# Design review: a minibinder for a phosphatase-like domain

The binder covers a surface with a largely hydrophobic centre, bordered by an exposed loop and a cluster of arginines. It belongs to the beta-lactamase hydrolase-like protein phosphatase-like domain-containing protein, of which this sequence may be one domain. All structures and binding outcomes here come from computational prediction, not measurement.

Target: MDIRKINDRVSVSGQILPSDIETIKQAGFVSIINNRPDGEAPDQPAGAEIAAAAKAAGLGYYEIPMGREGVTPDMVAATRAALEESQGPVFAFCRSGTRSTTLWALSQAGTDSSDEIIDSAARAGYDMSHLAAHLDKPIS

Starting binder, 65 residues: SYLAYRFAVARRLIVRYGDAFRRYLREDKGKDIDDDVLFFPFAGFVFSGKSEAEAERALEELERR

In silico complex, binder last:
């Protein structure tokens, strides 16, 4: 499991296993955001198994799946709400971390500058420069 | 808002034309982009100075190829 730190509030990763939840808890995260729709790959753990492990460990758990059809304002609002509700660092995942980073970036639009958002993502290894025109104002 | 409208248009069109666009990128541009992150390159193609009708016609032509 490769935890990619965007900043003090959010880290992202590719697909995790239910057994990874204990490691995530020990790293100090208080919530999990699952951004991966079920059924993308035959070897993909069911989101329900990860949800059960997260809840058993006392972590917050949010399902905000983003498929190939792209982003909606509801996904961005749900991401912002999950971050606001969490009283500590949040861990988000999808297949590779790219969709999780994208939703995080859009959730910060209008709060942080476009440059700050893109730089934070780049330090975690994710190129969000294509979002620059979309990060000056909240998506609504 | 205008941004939400543009994304809604791209979301509608990618359902039908995403595979054709991904094939276009791979075959014509040499870019092999994973399906789960296709949305933003697709949206860029759709909004590059086109009306919705123009975008749909361009995508129909890619689909026929």

On the target, Met66, Val71, Thr102, Leu106, His130 and Leu131 line the central pocket, with His134 and Ile139 nearby. The exposed loop includes Arg68 to Thr72, while Arg95 and Arg99 supply further positive charge. The binder meets this surface with its first two helices and the acidic loop between them.

Each round edits the reference, meaning the best design so far, which is initially the starting binder.

## Round 1: I14D and F40K

Binder Ile14, in helix 1, rests against target Glu69, while Phe40, in helix 2, fills the central pocket. Introducing I14D and F40K sharply lowers predicted affinity, and no reliable bound arrangement emerges. Burying a lysine is probably costly, as is placing an aspartate beside a glutamate, but the effects cannot be separated.

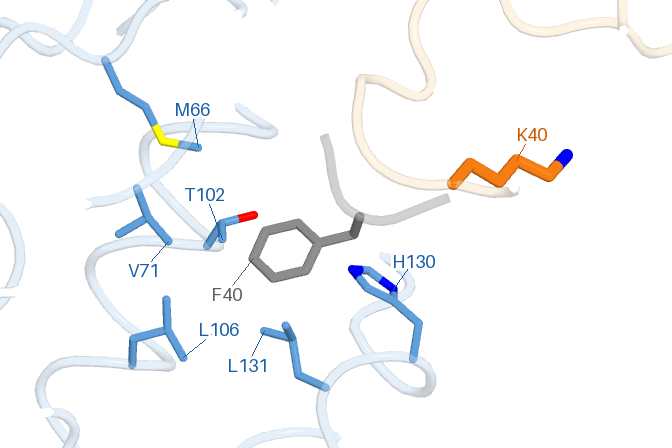
F40K laid onto the reference pose, with the old side chain gray, the new one orange, and target residues including Met66, Val71 and Leu106 blue. Only one of the repeated predictions is pictured each time, with dashes for its possible hydrogen bonds; some don't hold up in repeat predictions, and the text doesn't count them.

## Round 2: R11Q and I14K

Binder Arg11, in helix 1, hydrogen-bonds to the backbone of target Glu69 and Gly70 and lies against Thr72. Both it and binder Ile14 touch Glu69. Grafting R11Q and I14K onto the reference greatly loosens its modelled grip, leaving its placement uncertain. Glutamine may be too short to reach that backbone, and a lysine near the glutamate evidently does not compensate.

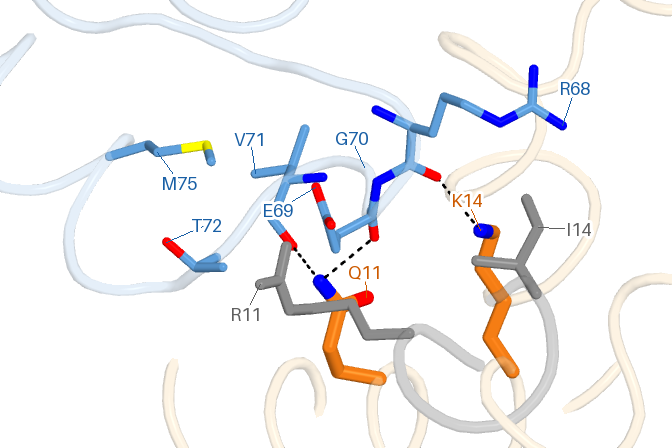
R11Q and I14K beside the target loop from Arg68 to Thr72.

## Round 3: L3V and I14L

Early in helix 1, binder Leu3 contacts target His134 and Ile139; further along, binder Ile14 meets target Glu69. As far as predicted binding goes, L3V with I14L is strongly detrimental. The model cannot dock the variant convincingly, and the original contacts do not explain so large a loss from such conservative edits.

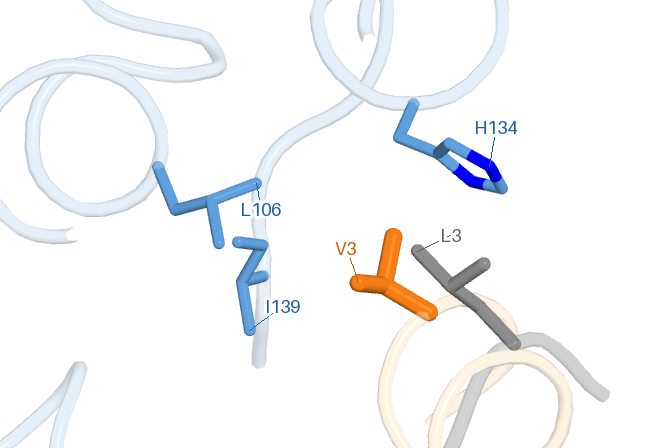
L3V with target Leu106, His134 and Ile139.

## Round 4: F7Y and R11L

In helix 1, binder Phe7 lies against target Val71, His134 and Ile139, and binder Arg11 holds the target loop. The computed result for F7Y with R11L is much weaker binding, with no dependable interface. Leucine cannot make arginine's side-chain hydrogen bonds, a plausible cause, although the added tyrosine hydroxyl may also fit poorly.

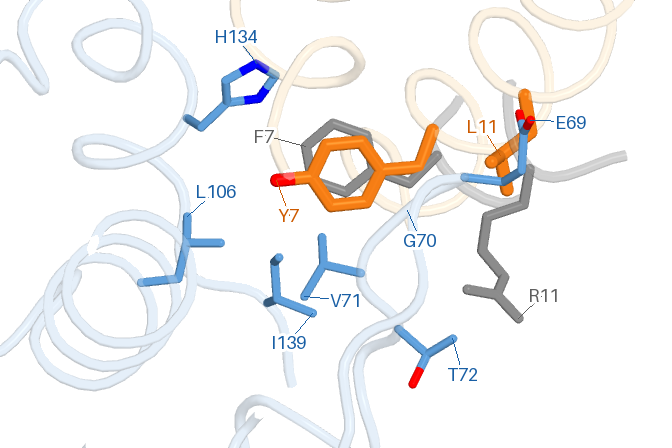
F7Y and R11L with target Glu69, Gly70, Val71, His134 and Ile139.

## Round 5: D36E and F40Y

Asp36, in the binder's loop, forms salt bridges with target Arg95 and Arg99 near target Glu40, while binder Phe40 occupies the pocket. Computationally, the binder carrying D36E and F40Y binds far less favorably than the reference, and its position is unresolved. The longer acid may misalign the salt bridges, or the pocket may resist a buried hydroxyl.

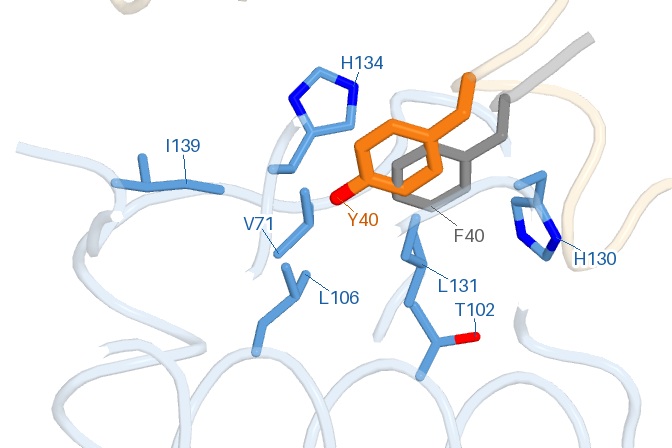
F40Y among target Val71, Thr102, Leu106, His130 and Leu131.

## Round 6: I14Y and F39Y

Binder Phe39, in helix 2, lies along target Glu69, Gly70 and Val71, sharing Glu69 with binder Ile14. Introducing I14Y and F39Y greatly lowers expected affinity. No new contacts can be assigned with confidence, but enlarging both side chains may crowd the target loop.

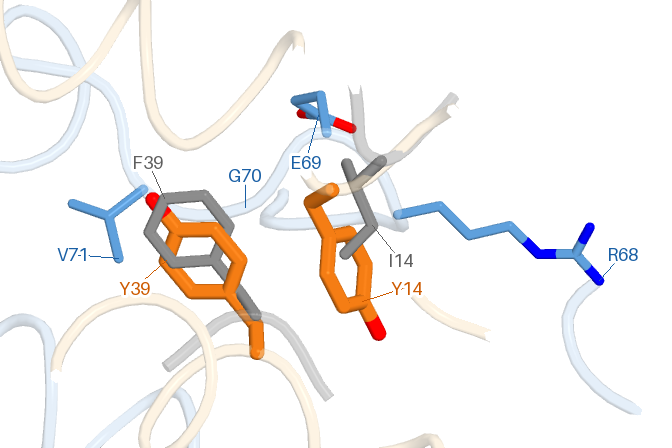
I14Y and F39Y beside target Arg68, Glu69, Gly70 and Val71.

## Round 7: R11M and D35E

Binder Arg11 bonds to the target loop's backbone, and Asp35, in the binder's loop, pairs with target Arg68. Adding R11M and D35E to the reference markedly loosens its predicted grip, and no clear complex results. Methionine is long but lacks arginine's hydrogen-bond donors, which may matter; glutamate keeps the charge but could misplace it.

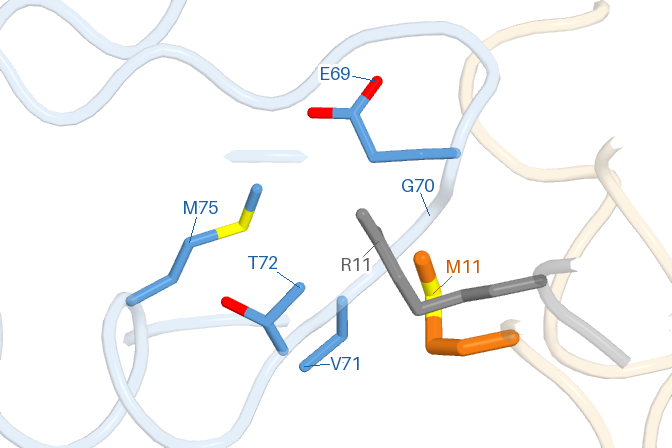
R11M with target Glu69, Gly70, Thr72 and Met75.

## Round 8: D35Y, D36L and F39Y

Binder Asp35 pairs with target Arg68, binder Asp36 with target Arg95 and Arg99, and binder Phe39 lines the target loop. For modelled binding, the combination of D35Y, D36L and F39Y is highly detrimental. The binder has no trustworthy placement, plausibly because acids facing the arginines are gone, though F39Y may contribute.

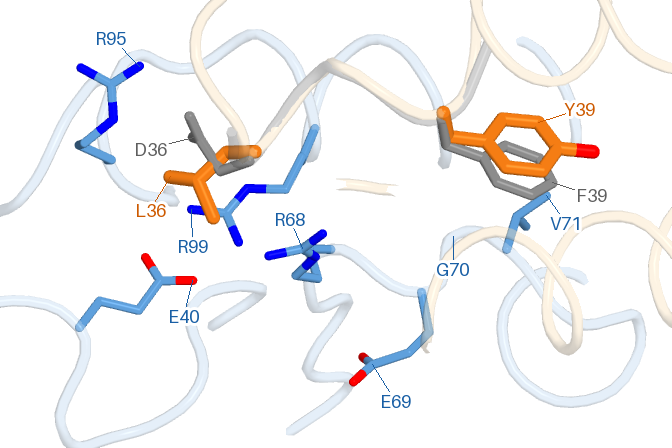
D36L and F39Y laid onto the reference pose, with target Glu69, Val71, Arg95 and Arg99.

## Round 9: A4Y and I14Y

Binder Ala4, in helix 1, only grazes target Pro73, while binder Ile14 contacts target Glu69. The calculation for A4Y with I14Y gives far weaker binding and an ill-defined complex. The bulky rings might keep helix 1 from settling against the target.

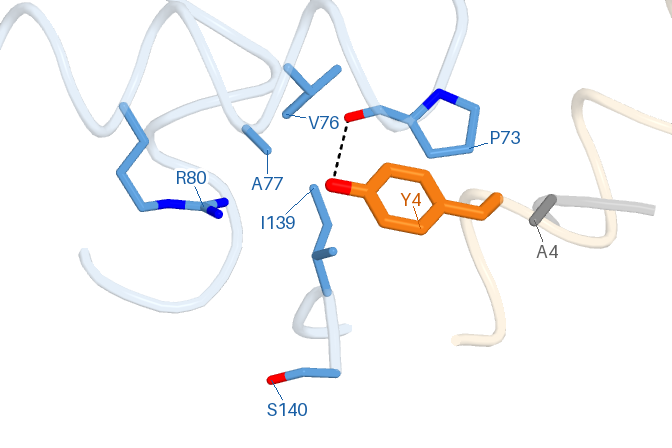
A4Y with target Pro73, Val76, Ile139 and Ser140.

## Round 10: L13F and F42I

Neither Leu13, in the binder's helix 1, nor Phe42, in its helix 2, touches the target consistently. In the prediction, the binder carrying L13F and F42I binds much less favorably than the reference and cannot be placed reliably. Interface contacts offer no explanation; the edits may disturb the binder's own packing.

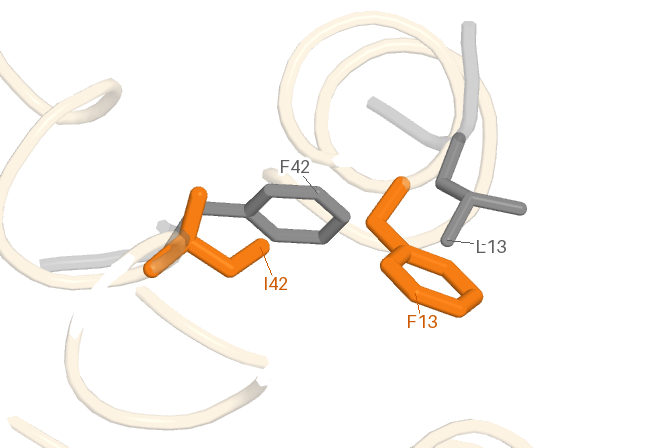
L13F and F42I, with no target residue close enough to be drawn.

## Round 11: D19Q and D36G

Binder Asp19, in helix 1, forms a salt bridge with target Arg68, as binder Asp36 does with target Arg95 and Arg99. Introducing D19Q and D36G steeply lowers computed affinity and leaves the interface undefined. Lost charge pairing and a more flexible loop are plausible causes. The starting binder is still the reference.

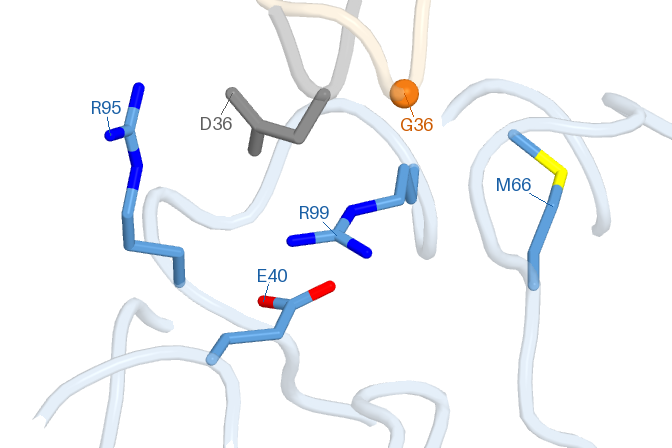
D36G with target Glu40, Met66, Arg95 and Arg99.

## Round 12: G18R and P41Y

Binder Gly18, in helix 1, just brushes target Arg68, and binder Pro41, in helix 2, makes no persistent target contact. Grafting G18R and P41Y onto the reference greatly improves its predicted grip, and both edits are carried forward.

Arg18 lies against target Arg68 and hydrogen-bonds to its backbone despite their like charges, while Tyr41 rests on target His130. Binder Asp36 gains contact with target Thr98, and binder Val37 with His130. Target Arg68 loses its salt bridge to binder Asp19 and its packing with binder Asp35, and now has binder Arg22 nearby. Binder Asp34 stops packing against target Arg95.

The new contacts apparently outweigh these costs. Replacing glycine and proline may also steady the helices, but neither edit can be credited alone.

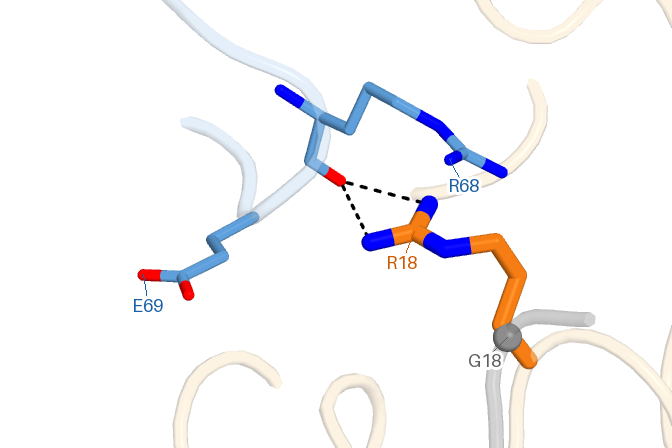
G18R beside target Arg68 and Glu69.

## Round 13: A4L, R18Y and D36Q

Binder Ala4 skims target Pro73, Ile139 and Ser140, binder Arg18 holds target Arg68, and binder Asp36 engages target Arg95, Thr98 and Arg99. As far as computed binding goes, A4L, R18Y and D36Q together are severely detrimental. No convincing pose remains, perhaps because the backbone hydrogen bond and salt bridges are given up together.

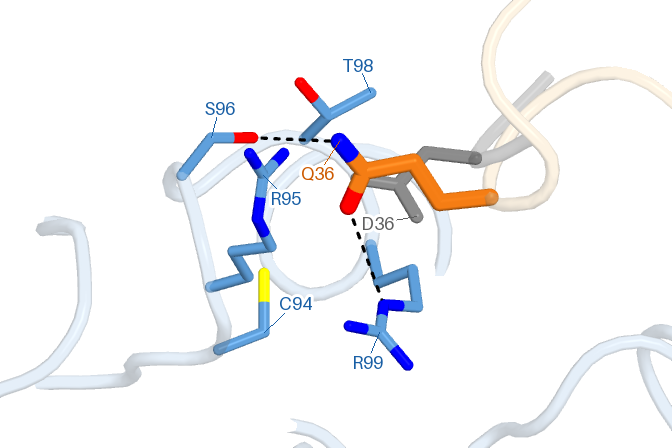
D36Q with target Arg95, Ser96, Thr98 and Arg99.

## Round 14: L3E, F7L and A43E

Binder Leu3 and Phe7 both touch target His134 and Ile139, and Phe7 also reaches target Val71. Binder Ala43, in helix 2, has no lasting target contact. The computed result for L3E, F7L and A43E is tighter binding, and this variant becomes the reference.

Glu3 makes no regular contact with the target, Leu7 sits against target Val71, Pro73 and Ile139, and Glu43 hydrogen-bonds to target His134. That histidine may prefer a polar partner to its former hydrophobic neighbours, although each edit's share is unknown.

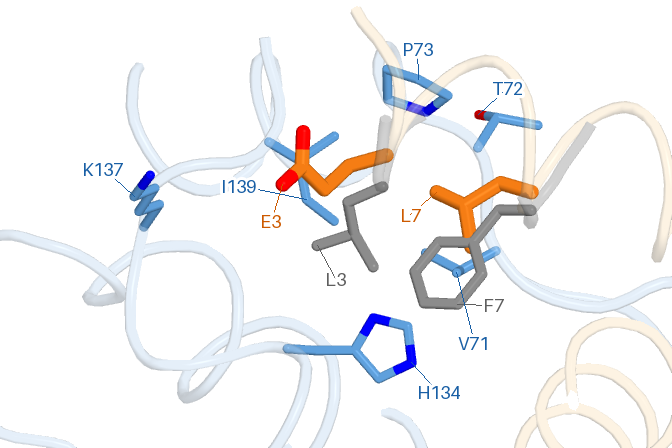
L3E and F7L with target Val71, Pro73, His134 and Ile139.

## Round 15: A4D, D28N and V37E

In the binder's helix 1, Ala4 lightly touches target Pro73 and Ser140, and Asp28 has no stable target contact. Val37, in the binder's loop, leans on target His130. Computationally, the binder carrying A4D, D28N and V37E binds far less favorably than the reference, without a settled pose. Another acid in the already acidic loop may disrupt its shape or packing, though the other edits could also be responsible.

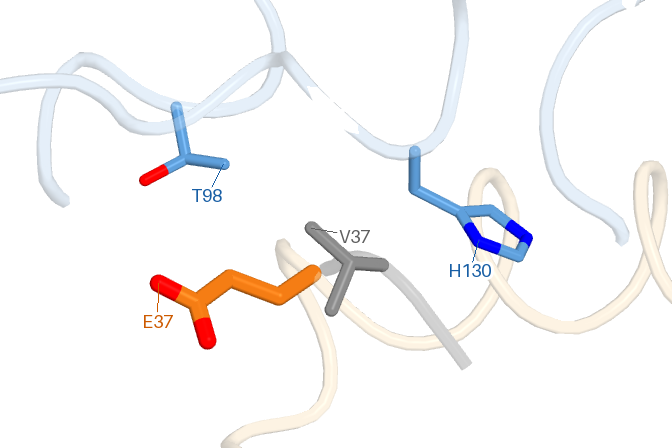
V37E with target Thr98 and His130.

## Round 16: A4Q and E43D

Binder Ala4 sits at the fringe of target Pro73 and Ser140, and binder Glu43 hydrogen-bonds to target His134. Introducing A4Q and E43D lowers predicted affinity, so neither is kept.

Gln4 contacts target Pro73 and bonds to the backbone of target Ile139, and Asp43 retains the bond to His134. However, binder Ser1 loses its hydrogen bond to the backbone of target Ser140. That loss, or strain from the shorter acid, may outweigh the added contacts.

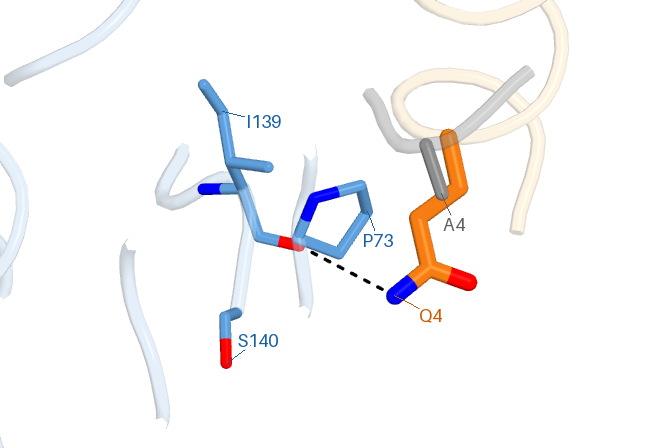
A4Q with target Pro73, Ile139 and Ser140.

## Round 17: R11M, R18E and F39W

Binder Arg11 and Arg18 hydrogen-bond to the target loop's backbone, and binder Phe39 lies along the same loop. Grafting R11M, R18E and F39W onto the reference drastically loosens its modelled grip, and the docking becomes uncertain. Removing both arginines probably releases the loop, and tryptophan may be too large to fit beside it.

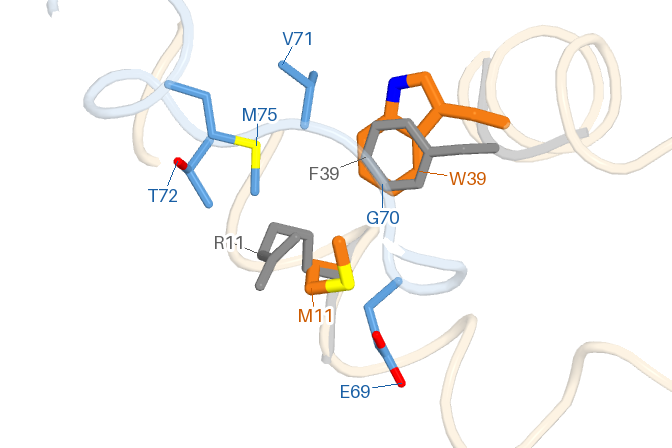
R11M and F39W laid onto the reference pose, with target Glu69, Gly70, Val71 and Thr72.

## Round 18: L7M, R11E and D35N

Binder Leu7 contacts target Val71, Pro73 and Ile139, binder Arg11 bonds to target Glu69 and Gly70, and binder Asp35 pairs with target Arg68. For predicted binding, the set L7M, R11E and D35N is strongly detrimental and yields no credible interface, so the reference stands. Glu11 may be repelled by target Glu69, and neutral Asn35 cannot keep the salt bridge.

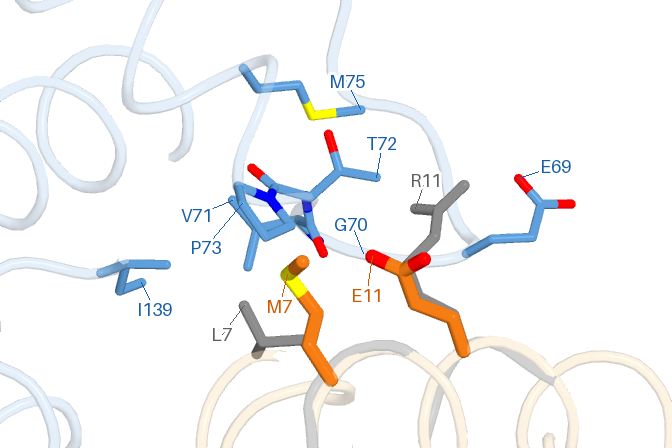
L7M and R11E laid onto the reference pose, with target Glu69, Val71, Pro73 and Ile139.

## The resulting design

The best design comes from round 14 and carries L3E, F7L, G18R, P41Y and A43E. It is predicted to bind far better than the starting binder, with a confidently modelled interface.

Final binder: SYEAYRLAVARRLIVRYRDAFRRYLREDKGKDIDDDVLFFYFEGFVFSGKSEAEAERALEELERR

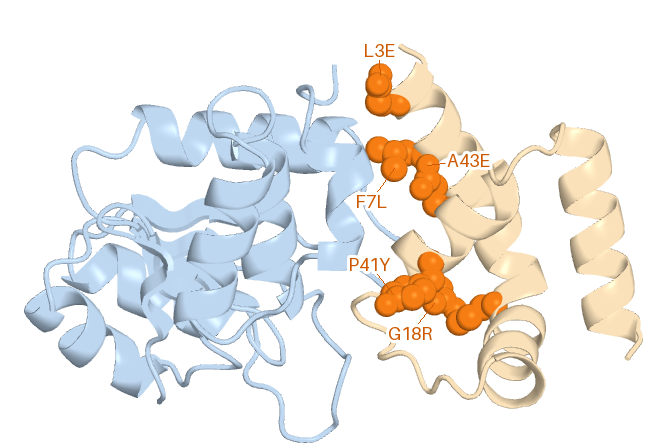
The whole final complex, with the target pale blue, the binder pale orange, and side chains that differ from the start as orange spheres.

## What this target wants from a binder

The predictions favor a hydrophobic centre: binder Phe40 in the pocket, Phe39 along the target loop, and Leu7 against target Val71, Pro73 and Ile139. Binder Val37 and Tyr41 cover target His130, and binder Ile14 rests on target Glu69.

Around that centre, they favor long hydrogen-bond donors, binder Arg11 and Arg18, reaching the backbone of target Arg68 to Gly70. Short acids at binder positions 34 to 36 pair with target Arg68, Arg95 and Arg99. At the rim, binder Glu43 bonds to target His134 and binder Ser1 to target Ser140, while binder position 3 need not be hydrophobic.

The predictions argue against replacing binder Arg11 or Ile14, altering Asp35 or Asp36, adding polarity or bulk at positions 37, 39 and 40, and enlarging Ala4. Even binder Leu13 and Phe42, which lack consistent target contacts, deserve caution. Because every edit is tested alongside others, these preferences are inferences from combinations, best supported at positions such as 11 and 36, where varied replacements all accompany a large predicted loss.